The target was NAD(P)H-hydrate epimerase from Rhodobacter capsulatus, or possibly one domain of it. Its binding site combined an arginine-rich helical surface with neighbouring strands and loops, including a largely nonpolar stretch.

Target sequence: MTEILTSDDMRSLERAAIASGRASGLELMERAGAAVVEAIAEAWPDIRPPAVALRHAMILCGPGNNGGDGFVVARLLRRRGWKVTLYLYGEADRLPPDARANHDRWRRIGTIAPLPAAPDFSSADLVVDALFGLGLTRPLTGFGPIFAALASAGRPVLAIDLPSGRDADARADAAGWPSAPCSLAVTFHREKPAHAQLRAEGIGVIVKPIGL

Starting 94-residue minibinder: MKIIVKAKDLEEAYKILEELEVEMKEEKPYPYARVIFAKDGNIYLIVPISGDEVKIIIRADVDKKEFEKDKELLELLEELKENPEEALEKLKKR

Computed backbone of the complex, before any changes:
């Protein structure tokens, strides 16, 4: 039986698993990033880098734990021979602890640039949207140029949890909020209410277990 | 010039570079090799051998500008498909 969880229920479940010692936050974040990399291979089986050619992932990390998942994805894709360009929205010293730990691990082997107002995505084989996931309570402001650049480039876009800008709980007053273009959303443990809307729009949704 | 290790596949090669904490400034594909220009100033070549196996070669003795001007080296990288053992032996000597 597939259950649907609200954003609050999902956060409560994660906190309970951490508090009980069943998993650390870092373990859950590592599993989430690994699940995203698995989903990339499942959704685009011909995207794997061959031995002497590069595939280019451009990863947009936000200031929270969704961005933390993005840092894990960056490291794991780099290990698989991808070229990785990683942008951070926000300040590294304000990242939550688990996201900061994975920021620091990535920093040892890769660079982090500030997210430009209008990035050039034309070289990307894949864009990973790790800007914002389940916790958004108001419409995003100032992201219009980024979302327009994504749409104009026409590259595959994978969203961690949800396309940035979507309301996880599908509340009626969030209809029409600006959001990132998206080819595939990868969410963890259970679907959230917004995922039914994504499927109805023709956006792929994959639900990955992370041991909760 | 030093040769580090054979790796069973590309993923293991990049795992080795990660364990060595190699920060990759720039990476270029050549027809039969990947060339990584690292922040530490070294150049790392990942060279296919047979099947999925690759070899990592470290060049600590040249910078990017010297590397990209070295036509003999670039020709050796292109020869790896046709004469892999001979080309690899010449690469070791450089």
């Amino acid at each position: 039986m597939t259950e649907i969880l609200t954003s609050d229920d999902m956060r409560s479940l994660e906190r309970a698993a951490i508090a009980s010692g069943r998993a650390s936050g870092l373990e859950l974040m590592e599993r989430a990033g690994a699940a995203v990399v698995e989903a990339i291979a499942e959704a685009w089986p011909d995207i794997r880098p061959p031995a002497v050619a590069l595939r280019h992932a451009m990863i947009l990390c936000g200031p929270g734990n969704n961005g933390g998942d993005g840092f894990v994805v960056a490291r794991l894709l780099r290990r698989r021979g991808w070229k990785v360009t990683l942008y951070l929205y926000g300040e590294a010293d304000r990242l939550p602890p688990d996201a900061r730990a994975n920021h620091d691990r990535w920093r040892r082997i890769g660079t982090i640039a500030p997210l430009p107002a209008a990035p050039d995505f034309s070289s990307a084989d894949l864009v990973v949207d790790a800007l914002f996931g389940l916790g958004l309570t108001r419409p995003l402001t100032g992201f219009g140029p980024i979302f327009a650049a994504l749409a104009s480039a026409g590259r595959p876009v994978l969203a961690i949890d949800l396309p940035s800008g979507r309301d996880a709980d599908a509340r009626a007053d969030a209809a029409g909020w600006p959001s990132a273009p998206c080819s595939l959303a990868v969410t963890f443990h259970r679907e959230k209410p917004a995922h039914a809307q994504l499927r109805a729009e023709g956006i792929g949704v994959i639900v990955k277990p992370i041991g909760l | 010039m030093k040769i580090i290790v054979k790796a069973k596949d590309l993923e293991e090669a990049y795992k080795i570079l990660e364990e060595l904490e190699v920060e990759m400034k720039e990476e270029k594909p050549y027809p039969y090799a990947r060339v990584i220009f690292a922040k530490d100033g070294n150049i790392y070549l990942i060279v296919p051998i047979s099947g999925d196996e690759v070899k990592i070669i470290i060049r600590a003795d040249v910078d990017k500008k010297e590397f990209e001007k070295d036509k003999e080296l670039l020709e050796l990288l292109e020869e790896l498909k046709e004469n892999p053992e001979e080309a690899l032996e010449k690469l070791k000597k450089r």

All structures and binding effects described here were computed, not measured.

Initially, the binder's first helix lay against target Arg75, Arg78, Arg79 and Arg80, and the following loop reached target Ile109 and Gly110. The binder's strands covered target Val52 and Leu54, and its Arg34 hydrogen-bonded to the target backbone. Each candidate was made by mutating the best binder so far, called the reference.

The first candidate combined Met24Tyr + Pro29Asp + Pro48Ile, replacing residues that rested on target Arg78, Leu54 and Val52, respectively. With these mutations, the binder was predicted to hold the target less firmly. No reliable pose emerged, and with three contacts altered together, the loss could not be assigned to any one.

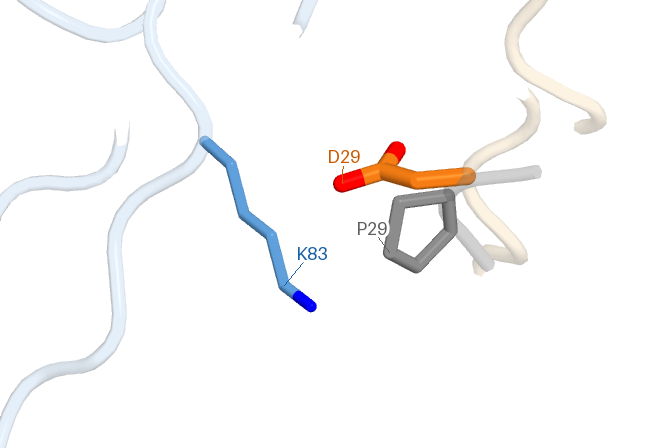
Pro29Asp near target Lys83, with the reference superposed on the new pose (old side chain gray, new side chain orange, target residues blue). Only one of the repeated predictions is pictured each time, with dashes for its possible hydrogen bonds; some don't hold up in repeat predictions, and the text doesn't count them.

In Lys15Glu + Pro29Ile + Tyr32Phe, the original lysine lay against target Arg79, the proline met target Leu54, and the tyrosine grazed target Val52. When these mutations were introduced, the modelled complex was probably weaker. Its geometry was too uncertain to suggest why.

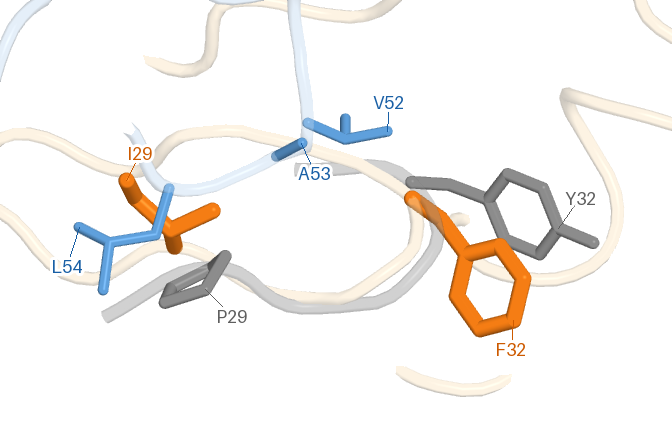
Pro29Ile + Tyr32Phe beside target Val52, Ala53 and Leu54.

Val22Gln + Tyr30Met + Lys39Tyr altered the periphery: binder Val22 brushed target Arg108 and Ile109, binder Tyr30 brushed target Val52, and binder Lys39 had no lasting partner. This variant was expected to bind less tightly than the reference. It could not be placed reliably, and the sparse original contacts offered no explanation.

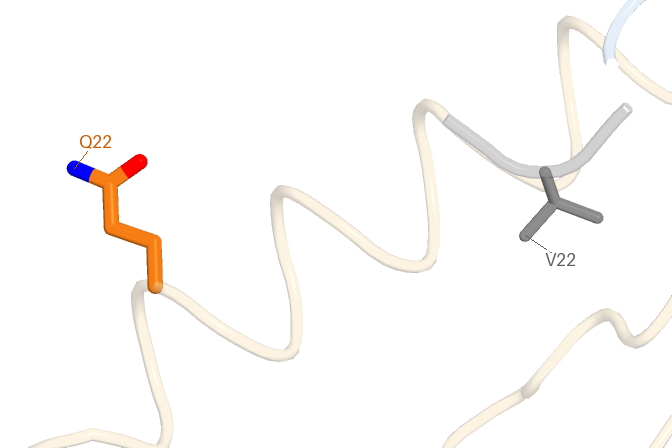
Val22Gln, with the reference superposed on the new pose and no target residue close enough to draw.

Met24Phe + Pro29Ile + Glu82Ser changed the loop residue on target Arg78, the strand residue on target Leu54, and a helix residue without steady contact. The computed effect was unfavorable for binding. No dependable pose resulted; an aromatic ring may fit position 24 poorly, although that mutation was not isolated.

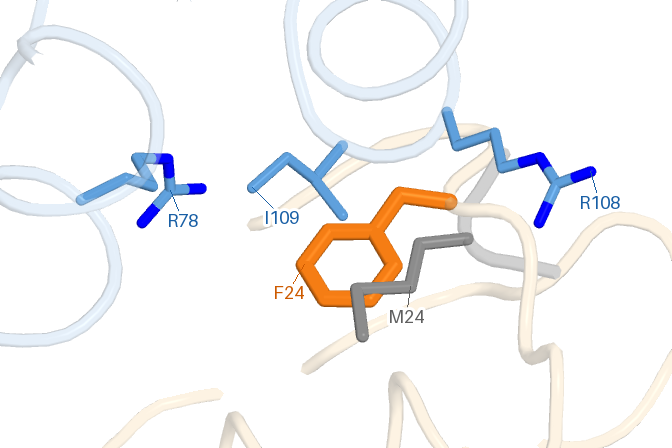
Met24Phe with target Arg78, Arg108 and Ile109, the reference overlaid on the new pose.

Lys15Trp + Glu23Asn + Tyr30Trp replaced a lysine against target Arg79, a glutamate against target Ile109 and Gly110, and a tyrosine skimming target Val52. With these mutations, the binder was predicted to hold the target about as firmly, and the starting design remained the reference. Binder Trp15 still met target Arg79, while binder Asn23 kept its packing and added hydrogen bonds to the backbone of target Arg107 and Gly110. Binder Trp30 made no steady contact. Losses elsewhere, including the salt bridge from binder Glu11 to target Arg80, may have offset the gains.

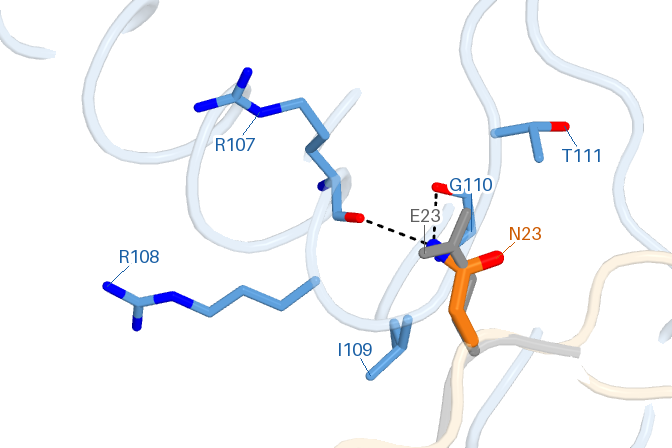
Glu23Asn among target Arg107, Arg108, Ile109, Gly110 and Thr111.

Met24Phe + Pro31Glu + Tyr32Lys changed the methionine on target Arg78 and two loop residues that lightly touched target Val52. When these mutations were introduced, the modelled complex was weaker. Its pose was uncertain, as with the earlier aromatic residues at binder position 24, again suggesting that a ring suited this spot poorly.

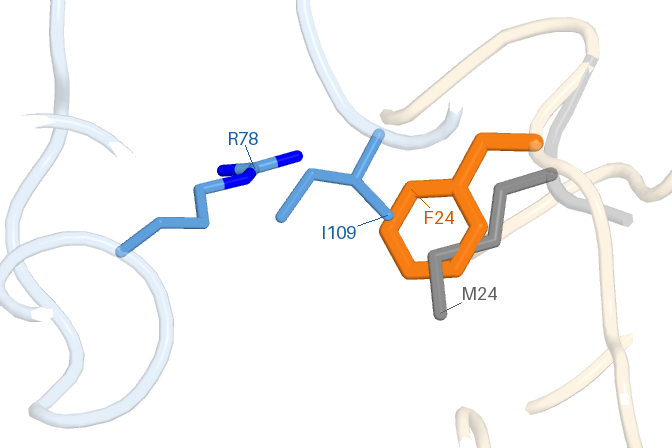
Met24Phe with target Arg78 and Ile109, the reference overlaid on the new pose.

Pro29Glu + Tyr32Gly + Ala60Lys affected the strand proline on target Leu54, the loop tyrosine grazing target Val52, and a noncontacting loop alanine. This variant was expected to bind much more tightly, and it became the reference. Binder Glu29 spanned target Val52, Ala53 and Leu54, while binder Gly32 remained marginal. Binder Arg34 gained a hydrogen bond to the backbone of target Val52, and binder Pro48 reached target Ala51. Glutamate extends further than the aspartate or isoleucine tried earlier, and glycine may have let the loop settle, but their contributions could not be separated.

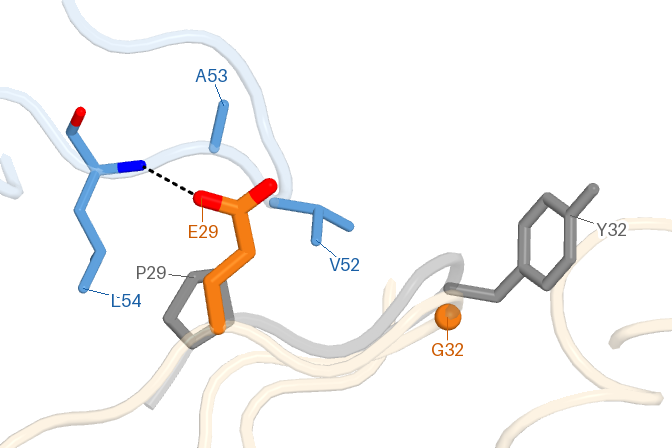
Pro29Glu + Tyr32Gly beside target Val52, Ala53 and Leu54.

Ile4Leu + Glu19Asp + Met24Ile + Glu26Asp followed. Of the residues replaced, only Met24 steadily touched the target, at Arg78. The computed effect was favorable for binding, and all four mutations were carried forward. Binder Ile24 stayed on target Arg78 and formed a main-chain hydrogen bond with target Ile109. Target Lys83 gained a salt bridge from binder Asp26, plus packing and a backbone hydrogen bond with binder Glu27. The branched isoleucine plausibly steadied the loop, while the shorter acid may have placed its charge better.

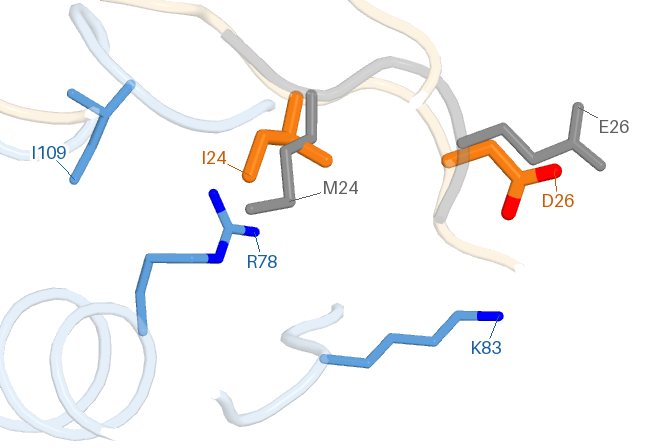
Met24Ile + Glu26Asp with target Arg78, Lys83 and Ile109.

In Leu4Arg + Tyr14Asp + Glu18Asp + Lys25Glu, only the leucine had lacked a partner. The tyrosine lay across target Arg78, Arg79 and Gly81, the glutamate paired with target Arg79 and touched target Ile109, and the lysine met target Thr111. With these mutations, the binder was predicted to hold the target far less firmly. No reliable pose remained, possibly because aspartate supplies neither tyrosine's broad surface nor glutamate's reach.

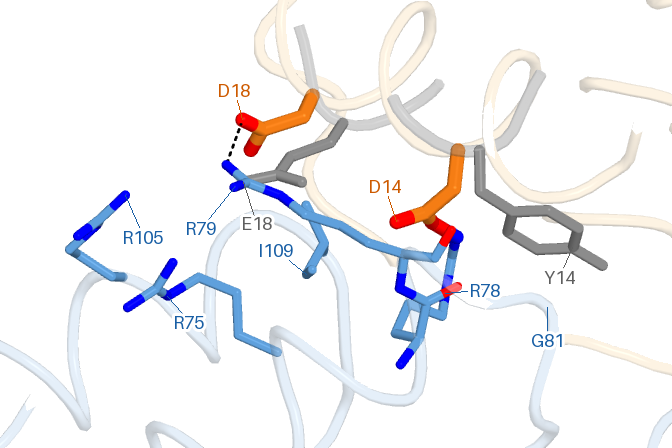
Tyr14Asp + Glu18Asp with target Arg75, Arg78, Arg79, Gly81, Arg105 and Ile109.

Glu11Asp + Glu18Asp + Pro48Gly changed two acids contacting target Arg79 and the proline resting on target Ala51 and Val52. When these mutations were introduced, the modelled complex was much weaker. The binder's placement became uncertain despite unchanged charge, suggesting that reach, helix stability or nonpolar packing mattered.

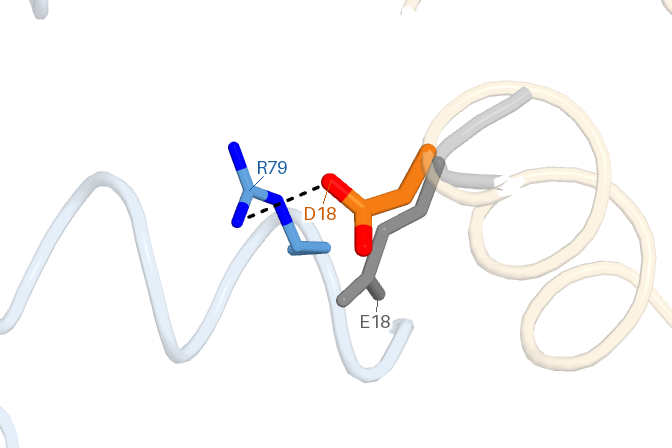
Glu18Asp near target Arg79, the reference overlaid on the new pose.

Glu11Gln + Ile24Glu + Lys25Ser altered the contact with target Arg79, the loop contacts with target Arg78 and Ile109, and the packing against target Thr111. This variant was expected to bind far less tightly than the reference. No trustworthy pose was found; a charge at position 24 may be a poor substitute for aliphatic packing, even beside arginine.

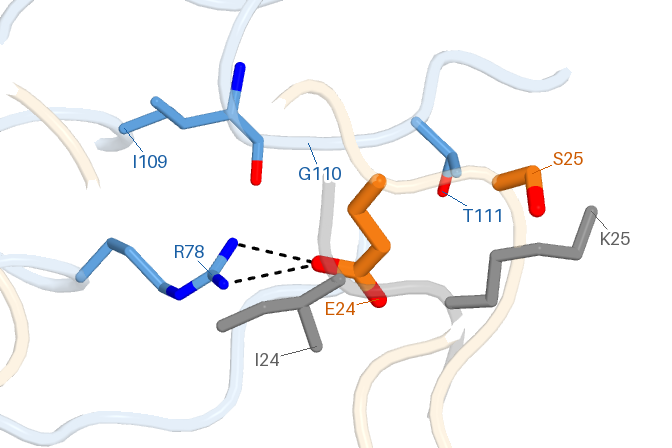
Ile24Glu + Lys25Ser with target Arg78, Ile109, Gly110 and Thr111.

Lys25Val + Asp63Asn + Glu86Lys replaced the strand lysine on target Thr111 and two noncontacting residues. The computed effect was favorable for binding, and this candidate became the reference. Binder Val25 only grazed target Thr111, and the other two still had no partners, so contacts did not explain the gain. Valine's preference for strands may have helped.

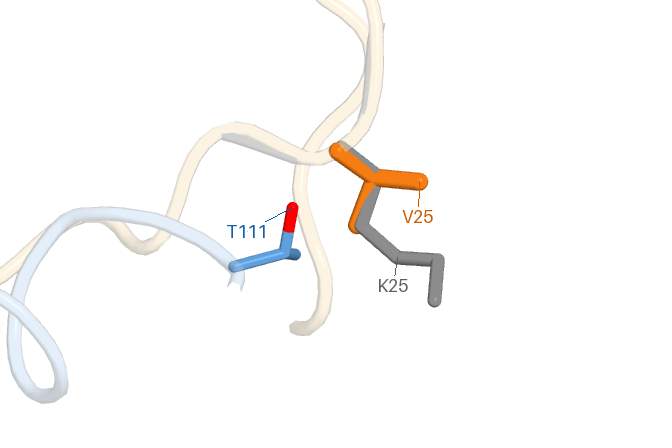
Lys25Val beside target Thr111.

Ile57Leu + Ile58Glu + Leu74Met + Lys92Leu involved two strand and two helix positions, none in steady contact with the target. With these mutations, the binder was predicted to hold the target far less firmly. The new residues also lacked partners, yet the interface shifted: binder Leu10 left target Ala51, and binder Glu23 traded its salt bridge to target Arg107 and contact with target Ile109 for packing against target Arg108. A charge replacing a hydrophobic strand residue may have disturbed the fold.

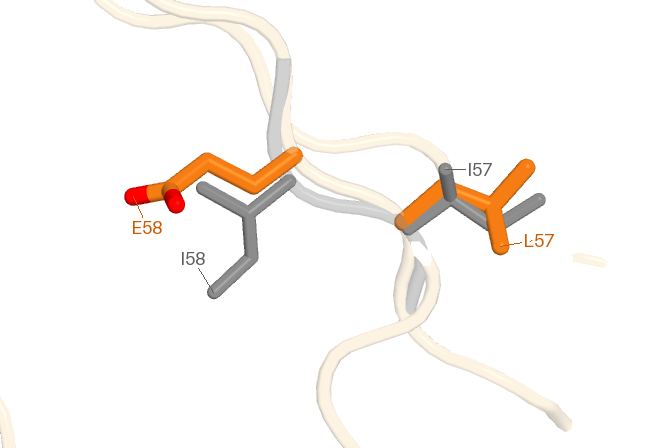
Ile57Leu + Ile58Glu, with no target residue close enough to draw.

Glu11Asp + Glu23Leu + Ile24Met + Glu29Ile spanned the interface. In order, the original residues touched target Arg79; target Arg107, Ile109 and Gly110; target Arg78 and Ile109; and target Val52 through Leu54. When these mutations were introduced, the modelled complex was much weaker. No reliable pose emerged, perhaps because a salt bridge was removed along with two previously adopted residues.

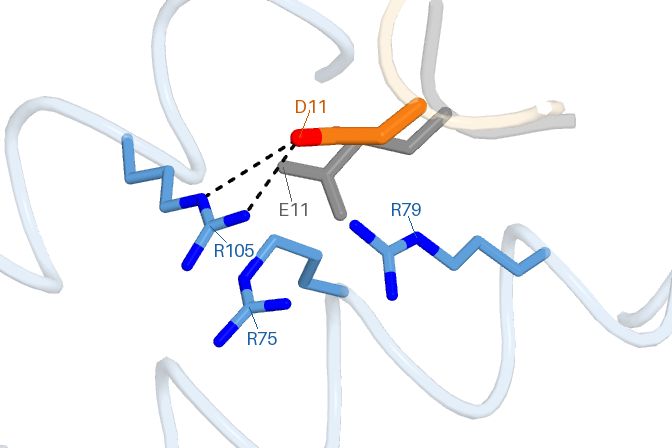
Glu11Asp with target Arg75, Arg79 and Arg105, the reference overlaid on the new pose.

In Lys28Ala + Ser50Lys + Pro84Arg, the original lysine brushed target Leu54 and the other residues had no steady contact. This variant was expected to bind less tightly than the reference. Binder Ala28 still brushed target Leu54, and binder Lys39 no longer sat near the like charge of target Arg107, neither of which explained the decline.

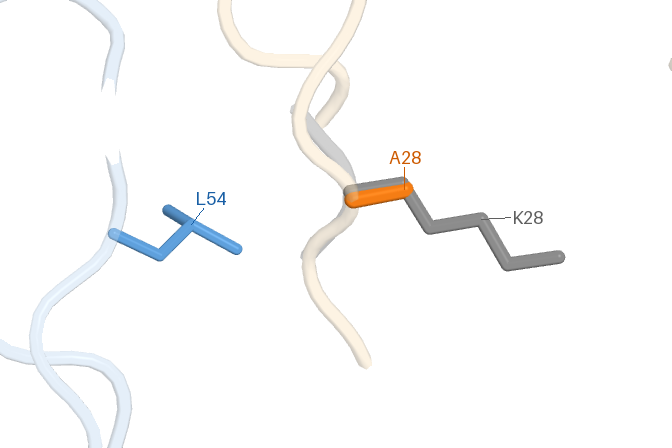
Lys28Ala beside target Leu54.

The best design, predicted to bind far better than the start, carried Ile4Leu + Glu19Asp + Met24Ile + Lys25Val + Glu26Asp + Pro29Glu + Tyr32Gly + Ala60Lys + Asp63Asn + Glu86Lys.

Final sequence: MKILVKAKDLEEAYKILEDLEVEIVDEKEYPGARVIFAKDGNIYLIVPISGDEVKIIIRKDVNKKEFEKDKELLELLEELKENPEKALEKLKKR

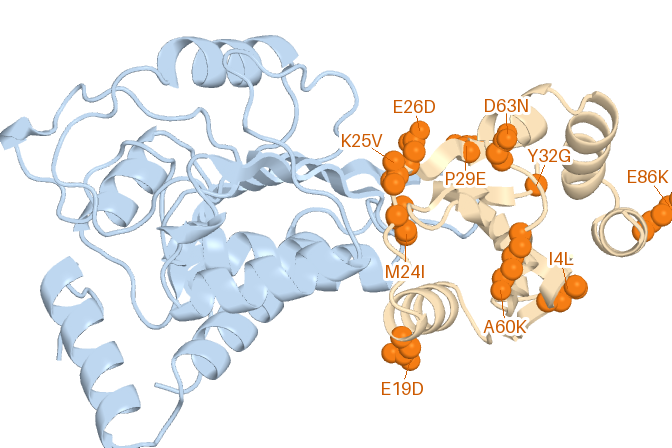
The final complex, with the target pale blue, the binder pale orange and side chains differing from the start as orange spheres.

Overall, the predictions favored acids facing the target's basic residues: binder Glu18, Glu21, Glu23 and Asp26 paired with target Arg79, Arg108, Arg107 and Lys83, respectively. They also favored packing against the target's arginines, through binder Glu11, aromatic Tyr14 and aliphatic Ile24. Binder Leu10, Glu27, Glu29 and Pro48 covered the target's nonpolar stretch from Ala51 to Leu54, and binder Arg34, never mutated, hydrogen-bonded to the backbone there. Disfavored candidates carried aromatic or acidic residues at binder position 24, aspartate at 11, 14 or 18, replacements of Pro48, or a charge at strand position 58, although each was seen only alongside other mutations.